# Designing a minibinder against an SRPBCC domain protein

How can a small helical protein grip a surface made largely of loops? This site, on an SRPBCC domain-containing protein from Paracoccaceae, mixes greasy side chains with exposed backbone and charged groups. A binder must cover the former while finding partners for any polar atoms it buries.

Target sequence: MTRNGITRSVRVPLAPGAAFDLFADGFDRWWPKEHCFCGEAALDRVFIDLEAMTWGEVTRDGHTALWGSILAAQKPDRLELGWQMDPRVSPWIPDPIAARASIVDLRFMPEPEGTLVTLRHHGFDRHGEGAEIMASVIVGLDRWAEWLADFATLAAGQEGPQD

Starting 92-residue binder: MPEEVESYEEAREYFRELNREIGERMRERVEELREEGYDPVDIAKEVWEELEERFPGVPFPIWAQVFAILRALAEGDEELFERLLEAFLEAQ

Co-folded model of the target and the binder:
């Protein structure tokens, strides 16, 4: 059932700590800018801020649109992000109610030659009335497959000591 | 998106106009194909392909909503289709 979410994995040639840091600290380097909610022209940057425990985008005029909160960060093993966007508004905007956030759960599993990074986007029921819309888009368009491929491409260019 | 769009509010204004253009074309084609007797799955596929060709470079936030609208149409959920299309045309 689509509301159980999707799971996607990529293998990267980095130790788990380096993969974790590239995913979070390097977010602005791998996230495709045309897939930001403010549009590429207005976008200054995207971020995952482990001190503020938030993630999102900033426009060139300094406006911050939070995609949600960081629900857990246990380096190097785990990162859990709240996807707190309101799919009932076109284009999507941050939902002011924190409980209406689905969950993007990252696991960084060590392997002999690197790390298996597994992402699960689930918990769509938490969006309430928007749950079916969000699940339909995330599962049906499957953009996480593309976004994780961009991450893996950046990681492949980072081989060697990264810490 | 025009290079002059540098602020959040300017980006939202650009998206409102883009939503209107795409949504009006989507509504027009859906009505035309319904009048010609095509079934909903074929209508959704035809409209999706035409919108991709007619509006190249549409940002992901817009395509996400177009996908949801046309999927509701293809599944025969007329109430959801109408609600999503109306919201899309009235973009905020």
């Amino acid at each position: 059932m689509t509301r159980n979410g999707i799971t996607r994995s990529v293998r990267v040639p980095l130790a788990p700590g380096a993969a974790f840091d590239l995913f979070a600290d390097g977010f602005d380097r791998w996230w495709p800018k045309e897939h930001c909610f403010c549009g590429e022209a207005a976008l200054d940057r995207v971020f995952i801020d482990l001190e503020a425990m938030t993630w999102g985008e900033v426009t060139r005029d300094g406006h911050t649109a939070l995609w949600g909160s960081i629900l857990a960060a246990q380096k190097p093993d785990r990162l859990e992000l709240g996807w707190q966007m309101d799919p009932r508004v076109s284009p999507w905007i941050p939902d002011p109610i924190a409980a209406r956030a689905s969950i993007v759960d990252l696991r960084f599993m060590p392997e002999p030659e690197g790390t298996l990074v597994t992402l699960r986007h689930h918990g769509f029921d938490r969006h309430g009335e928007g749950a079916e819309i969000m699940a339909s888009v995330i599962v049906g368009l499957d953009r996480w497959a593309e976004w994780l491929a961009d991450f893996a491409t950046l990681a492949a260019g980072q081989e060697g000591p990264q810490d | 998106m025009p290079e002059e769009v540098e602020s959040y509010e300017e980006a939202r204004e650009y998206f409102r106009e883009l939503n209107r253009e795409i949504g009006e074309r989507m509504r027009e084609r859906v009505e035309e194909l319904r009048e010609e007797g095509y079934d909903p799955v074929d209508i959704a596929k035809e409209v999706w392909e035409e919108l991709e060709e007619r509006f190249p470079g549409v940002p992901f936030p817009i395509w996400a909503q177009v996908f949801a609208i046309l999927r509701a149409l293809a599944e025969g959920d007329e109430e959801l289709f109408e609600r999503l299309l109306e919201a899309f045309l009235e973009a905020q």

All structures here are computed, so every effect on binding is a prediction rather than a measurement. Each round mutates the incumbent, the best binder so far, and is judged against it.

## Round 1

Binder Ser7, in the N-terminal loop, rests against target Asp61. Gain, loss or no change from S7E?

Prediction: A large loss. The model cannot place the variant reliably. Glutamate may be too long here, and its charge may repel the aspartate.

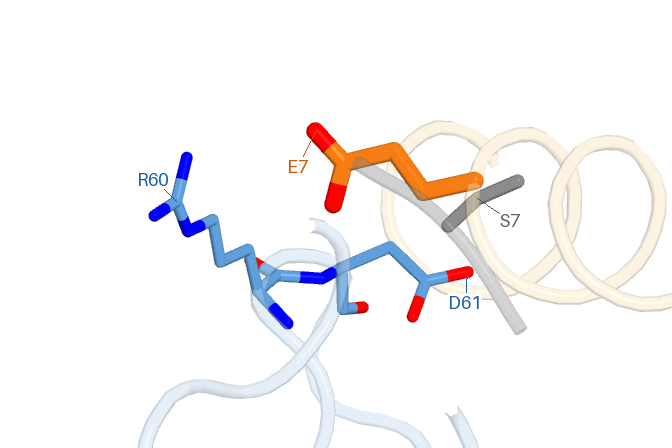
S7E overlaid on the earlier pose near target Arg60 and Asp61, with the old side chain gray, the new one orange and target residues blue. Dashes in these pictures mark polar contacts in a single prediction; only those that persist from model to model count as bonds in the text.

## Round 2

Binder Tyr8 (helix 1) lies against target Thr59 and His63, and binder Ala64 (helix 3) against target Trp92 and Val137. Should I prioritize making Y8H+A64V?

Prediction: No, binding falls sharply. No trustworthy pose emerges. Either the smaller ring or crowding by valine could be responsible.

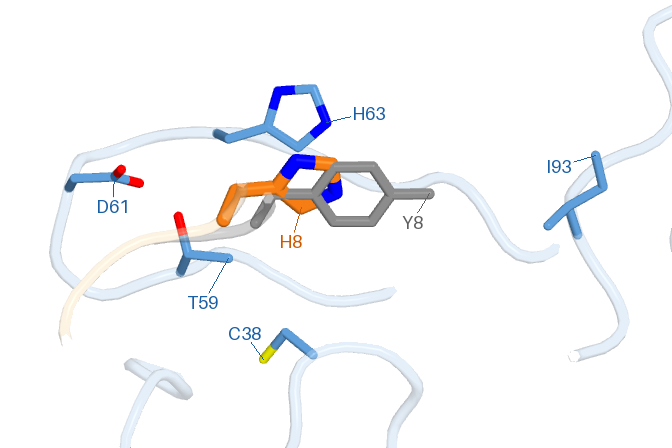
Y8H near target Thr59 and His63.

## Round 3

Binder Arg71, on helix 3, contacts and hydrogen-bonds to target Ser136. How does R71L compare with the incumbent?

Prediction: It probably underperforms. Leucine only grazes the serine and cannot hydrogen-bond to it, and the binder's N-terminal contacts loosen. A new salt bridge from binder Glu52 to target Arg143 apparently cannot compensate.

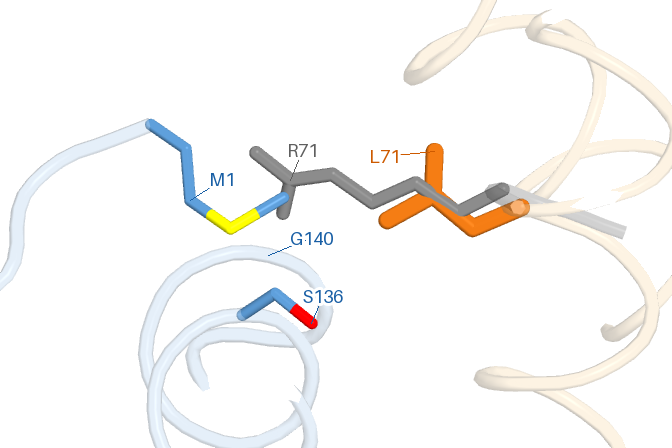
R71L near target Ser136 and Gly140.

## Round 4

Binder Arg12, on helix 1, hydrogen-bonds to the backbone of target Pro91, while the binder's C-terminal Ala91 skims target Ser90. Is the binder worse after R12W+A91N?

Prediction: Yes, it binds worse. Tryptophan meets target Phe37, Pro91 and Ile93 but loses the hydrogen bond, and asparagine makes only light contact. The rigid ring may fit poorly, though the two effects cannot be separated.

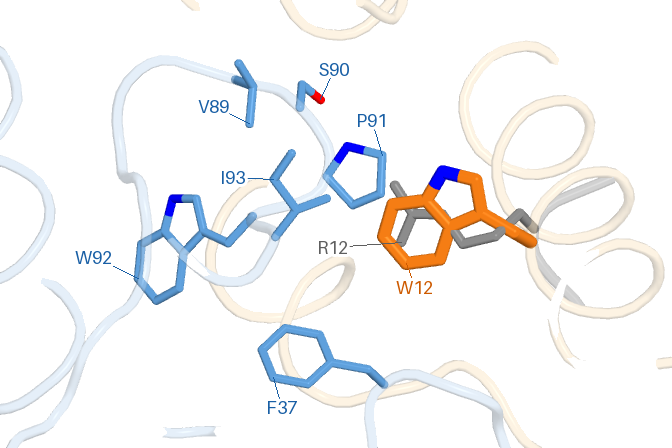
R12W near target Phe37, Pro91 and Ile93.

## Round 5

Binder Ser7 still sits beside target Asp61. Does S7L weaken or strengthen binding?

Prediction: It weakens it greatly. Again no dependable pose appears. Since neutral leucine fails as glutamate does, the position probably needs serine's small size or its hydroxyl.

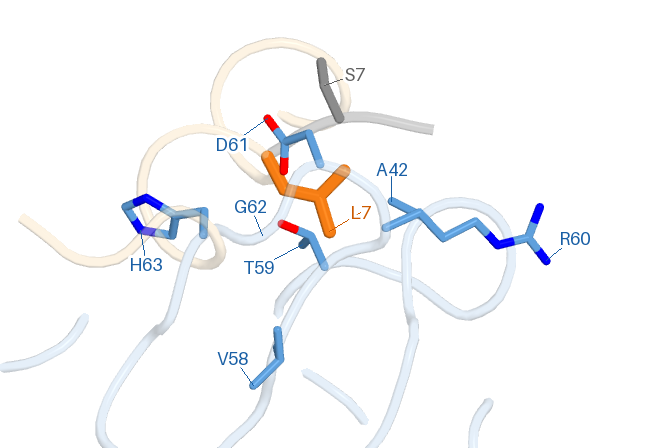
S7L overlaid on the earlier pose near target Thr59, Arg60 and Asp61.

## Round 6

Binder Pro61, early in helix 3, nestles against target Cys36, Phe37 and Pro91. Briefly: P61L and binding?

Prediction: It impairs it. Leucine keeps target Phe37 and reaches Trp92 but leaves the other two, and binder Val5 loses its backbone bond to target Ala42. Proline's compact ring likely fits better and steadies the helix start.

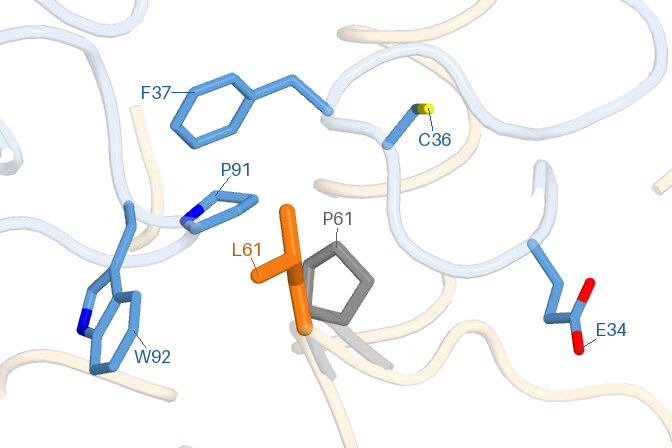
P61L near target Cys36, Phe37, Pro91 and Trp92.

## Round 7

Binder Arg12 reaches the backbone of target Pro91. Gain, loss or no change from R12V?

Prediction: A loss. Valine makes no lasting contact with the target, and binder Gln65 loses its bond to the backbone of target Pro87. A short, branched side chain seems unable to span the gap.

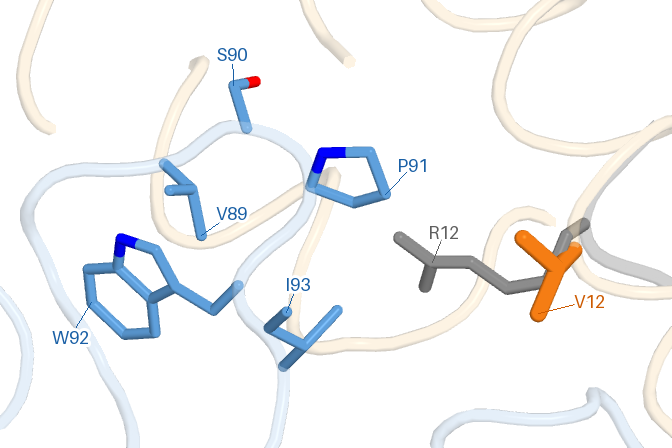
R12V near target Pro91, Trp92 and Ile93.

## Round 8

Binder Glu6 touches target Arg60 and pairs backbones with Asp61, while binder Tyr8 covers target Thr59 and His63. Should I prioritize E6F+Y8H?

Prediction: No, binding drops steeply. The complex cannot be modeled with confidence. Y8H is shared with round 2, which makes it a suspect, but it has not been tested alone.

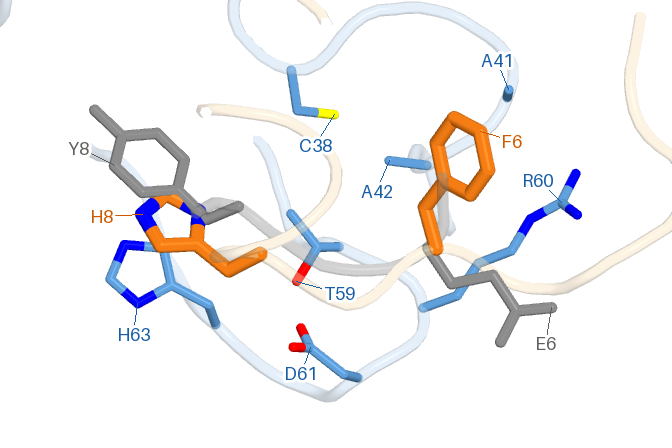
E6F+Y8H near target Thr59, Arg60, Asp61 and His63.

## Round 9

On helix 1, binder Phe15 lies over target Cys38, Gly39 and Pro91, and binder Asn19 hydrogen-bonds to target Ser90. How does F15I+N19Q compare with the incumbent?

Prediction: It probably outperforms it, and becomes the new incumbent. Isoleucine only brushes target Phe37 and Pro91. Glutamine keeps the serine bond and adds contact with target Pro91, and binder Gln65 now bonds to that serine too. Less bulk and longer polar reach may seat the helix better, but neither mutation can claim the credit alone.

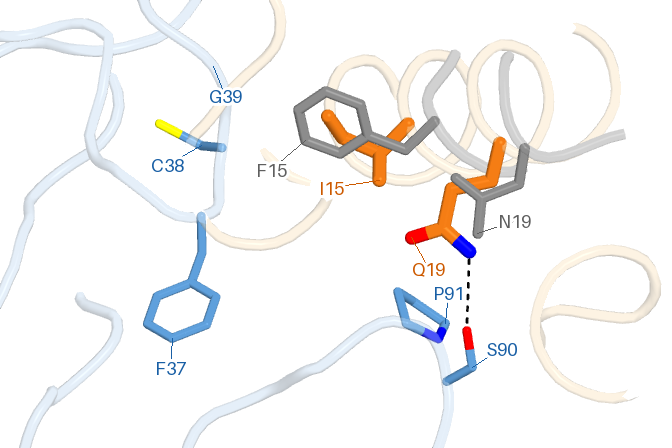
F15I+N19Q near target Phe37, Cys38, Ser90 and Pro91.

## Round 10

Binder Arg12 now hydrogen-bonds to the backbone of target Phe37 and leans on Pro91. Is the binder worse after R12M?

Prediction: No, it binds about the same, so the incumbent stays. Methionine just grazes the target proline. Arginine's hydrogen bond looks dispensable here, and a long, flexible chain may matter more.

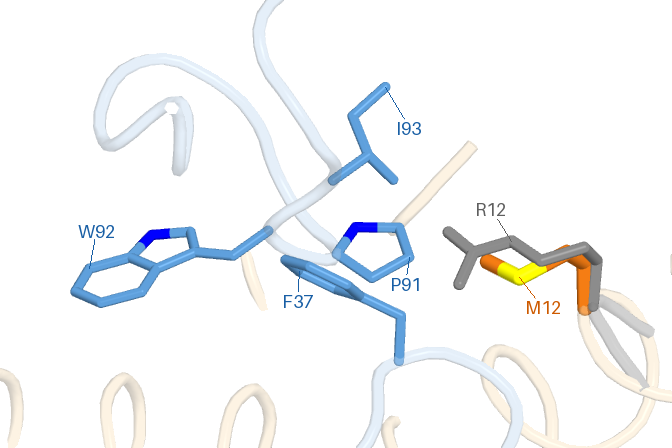
R12M near target Phe37 and Pro91.

## Round 11

Binder Met1 touches target Gly39 and Ala41, and binder Glu6 pairs backbones with target Asp61. Does M1L+E6K weaken or strengthen binding?

Prediction: Neither; it holds steady, and the incumbent stays. Leucine drifts off the target, while lysine keeps the backbone bond. That bond needs no particular side chain, which may explain why reversing the charge is tolerated.

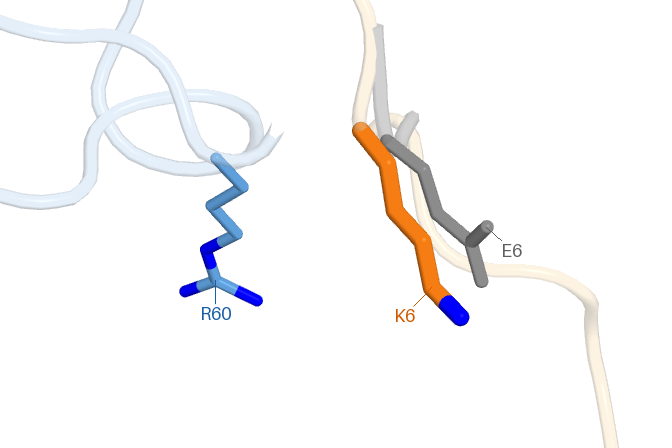
E6K near target Arg60.

## Round 12

Binder Ala11 (helix 1) sits against target Cys38, and binder Ala68 (helix 3) lightly meets target Ile133 and Val137. Briefly: A11L+A68G and binding?

Prediction: It impairs it severely. Leucine still touches the cysteine and glycine skims the valine, but the binder moves, losing its backbone bond to target Asp61 and contacts with Ala42 and Thr59. Leucine may act as a wedge, or glycine may loosen its helix.

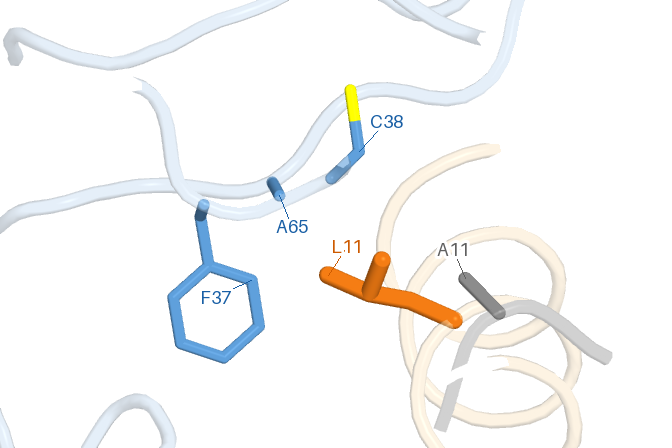
A11L near target Phe37 and Cys38, with the old binder overlaid on the new pose.

## Round 13

Binder Arg12 links target Phe37 and Pro91. Gain, loss or no change from R12F?

Prediction: A loss. Phenylalanine keeps the proline contact, but the side-chain hydrogen bond goes, as does binder Glu6's backbone bond to target Asp61. Because methionine is tolerated, ring shape is a likelier problem than missing charge.

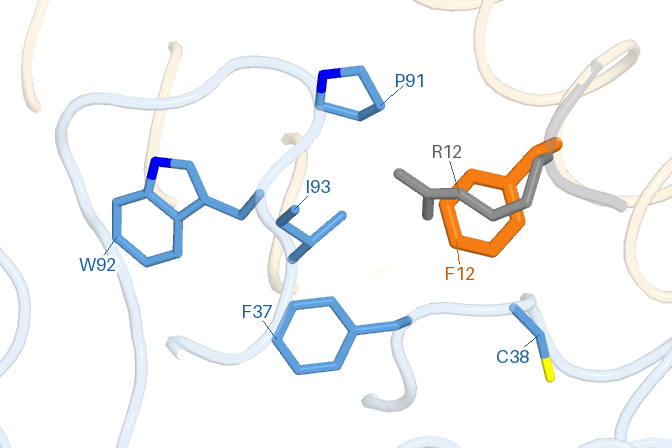
R12F near target Phe37 and Pro91.

## Round 14

Binder Glu6 pairs backbones with target Asp61, while binder Gln65, on helix 3, hydrogen-bonds to target Ser90 and touches Trp92. Should I prioritize E6K+Q65E?

Prediction: No particular reason; binding is essentially unchanged, and the incumbent stays. Both hydrogen bonds survive, and glutamate adds another to the backbone of target Trp92. Burying its charge may offset that addition.

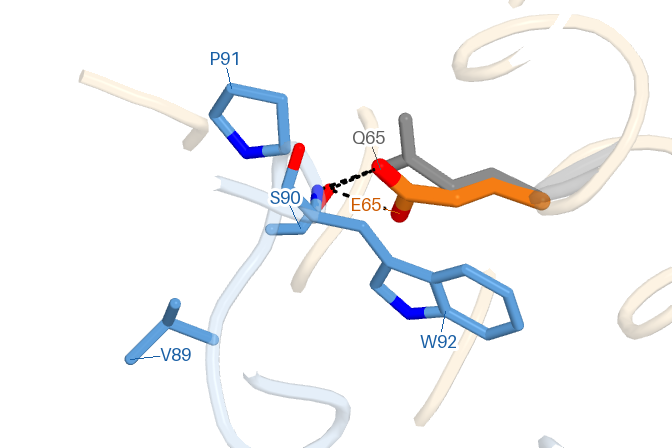
Q65E near target Ser90, Pro91 and Trp92.

## Round 15

Binder Val5, in the N-terminal loop, rests against target Ala42. How does V5P compare with the incumbent?

Prediction: It probably matches it, so the incumbent stays. Proline touches target Ala41 and makes a backbone bond with Ala42, while binder Arg12 slips off target Pro91. These small changes may cancel.

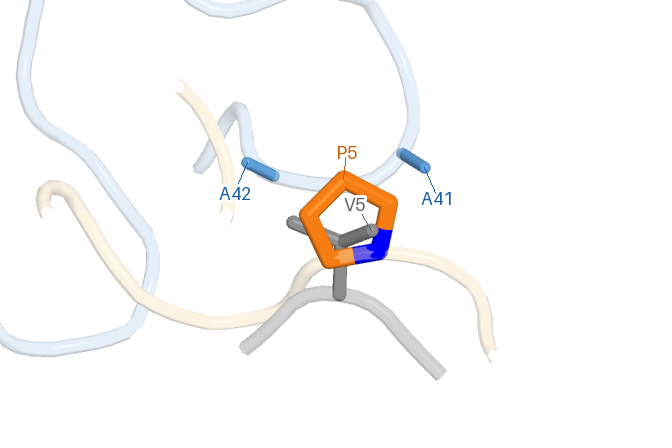
V5P near target Ala41 and Ala42.

## Round 16

Binder Trp63, on helix 3, makes only glancing contact with target Leu141 and Arg143. Is the binder worse after W63E?

Prediction: No, it binds better, and becomes the incumbent. Glutamate forms a salt bridge with the arginine and lies against the leucine, while binder Ile15 settles onto target Cys38 and Pro91. A complementary charge likely serves better than a large, poorly engaged ring.

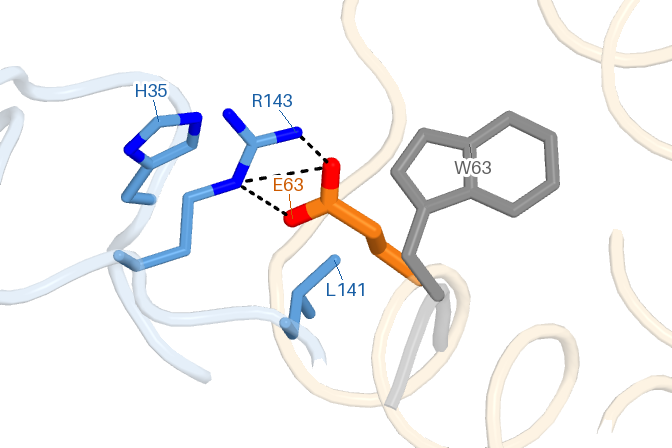
W63E near target Leu141 and Arg143.

## Round 17

Binder Ala87, on helix 4, skims target Ser90, and binder Ala91 touches target Pro91. Does A87Q+A91P weaken or strengthen binding?

Prediction: Neither, so the incumbent stays. Position 87 gains a backbone-mediated hydrogen bond to the serine, and the new proline keeps the old contact. This end of the binder may be too peripheral to matter much.

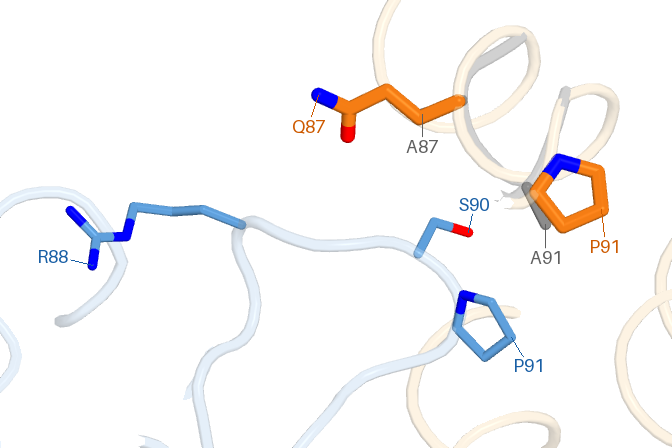
A87Q+A91P near target Ser90 and Pro91.

## The resulting binder

The best design carries F15I+N19Q+W63E. It has a confidently modeled interface and is predicted to bind far better than the starting binder.

Final sequence: MPEEVESYEEAREYIRELQREIGERMRERVEELREEGYDPVDIAKEVWEELEERFPGVPFPIEAQVFAILRALAEGDEELFERLLEAFLEAQ

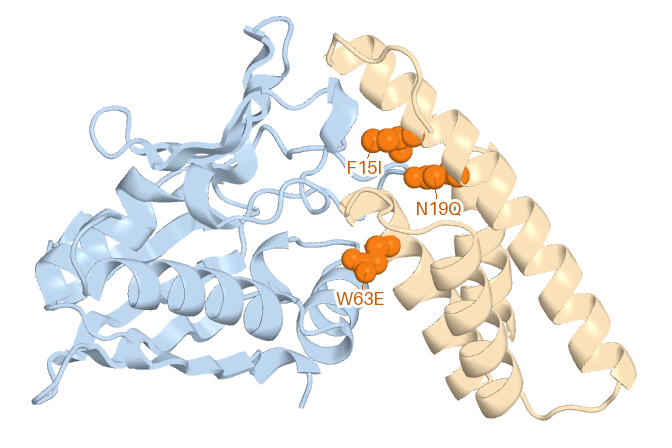
The final complex, with the target pale blue, the binder pale orange and side chains that differ from the start as orange spheres.

## What does this target want?

Near target Asp61, the predictions favor a binder with intact backbone pairing at position 6, a small serine at 7 and probably tyrosine at 8. On helix 1 they favor a long, flexible side chain at 12, with Ile15 and Gln19 together against the target's Cys38 and Ser90–Pro91 loop.

On helix 3, they favor compact Pro61 against target Phe37, an acid at 63 facing target Arg143, a hydrogen-bonding side chain at 65 for target Ser90, and arginine over leucine at 71. Binder Phe60 and Phe67 supply hydrophobic contact around target Trp147 and Val137 respectively, though neither is mutated here.

The predictions argue against larger residues at binder position 7 and against rings or valine at 12. More tentatively, since these mutations come only in pairs, they discourage enlarging Ala11 or Ala64 and placing glycine at 68.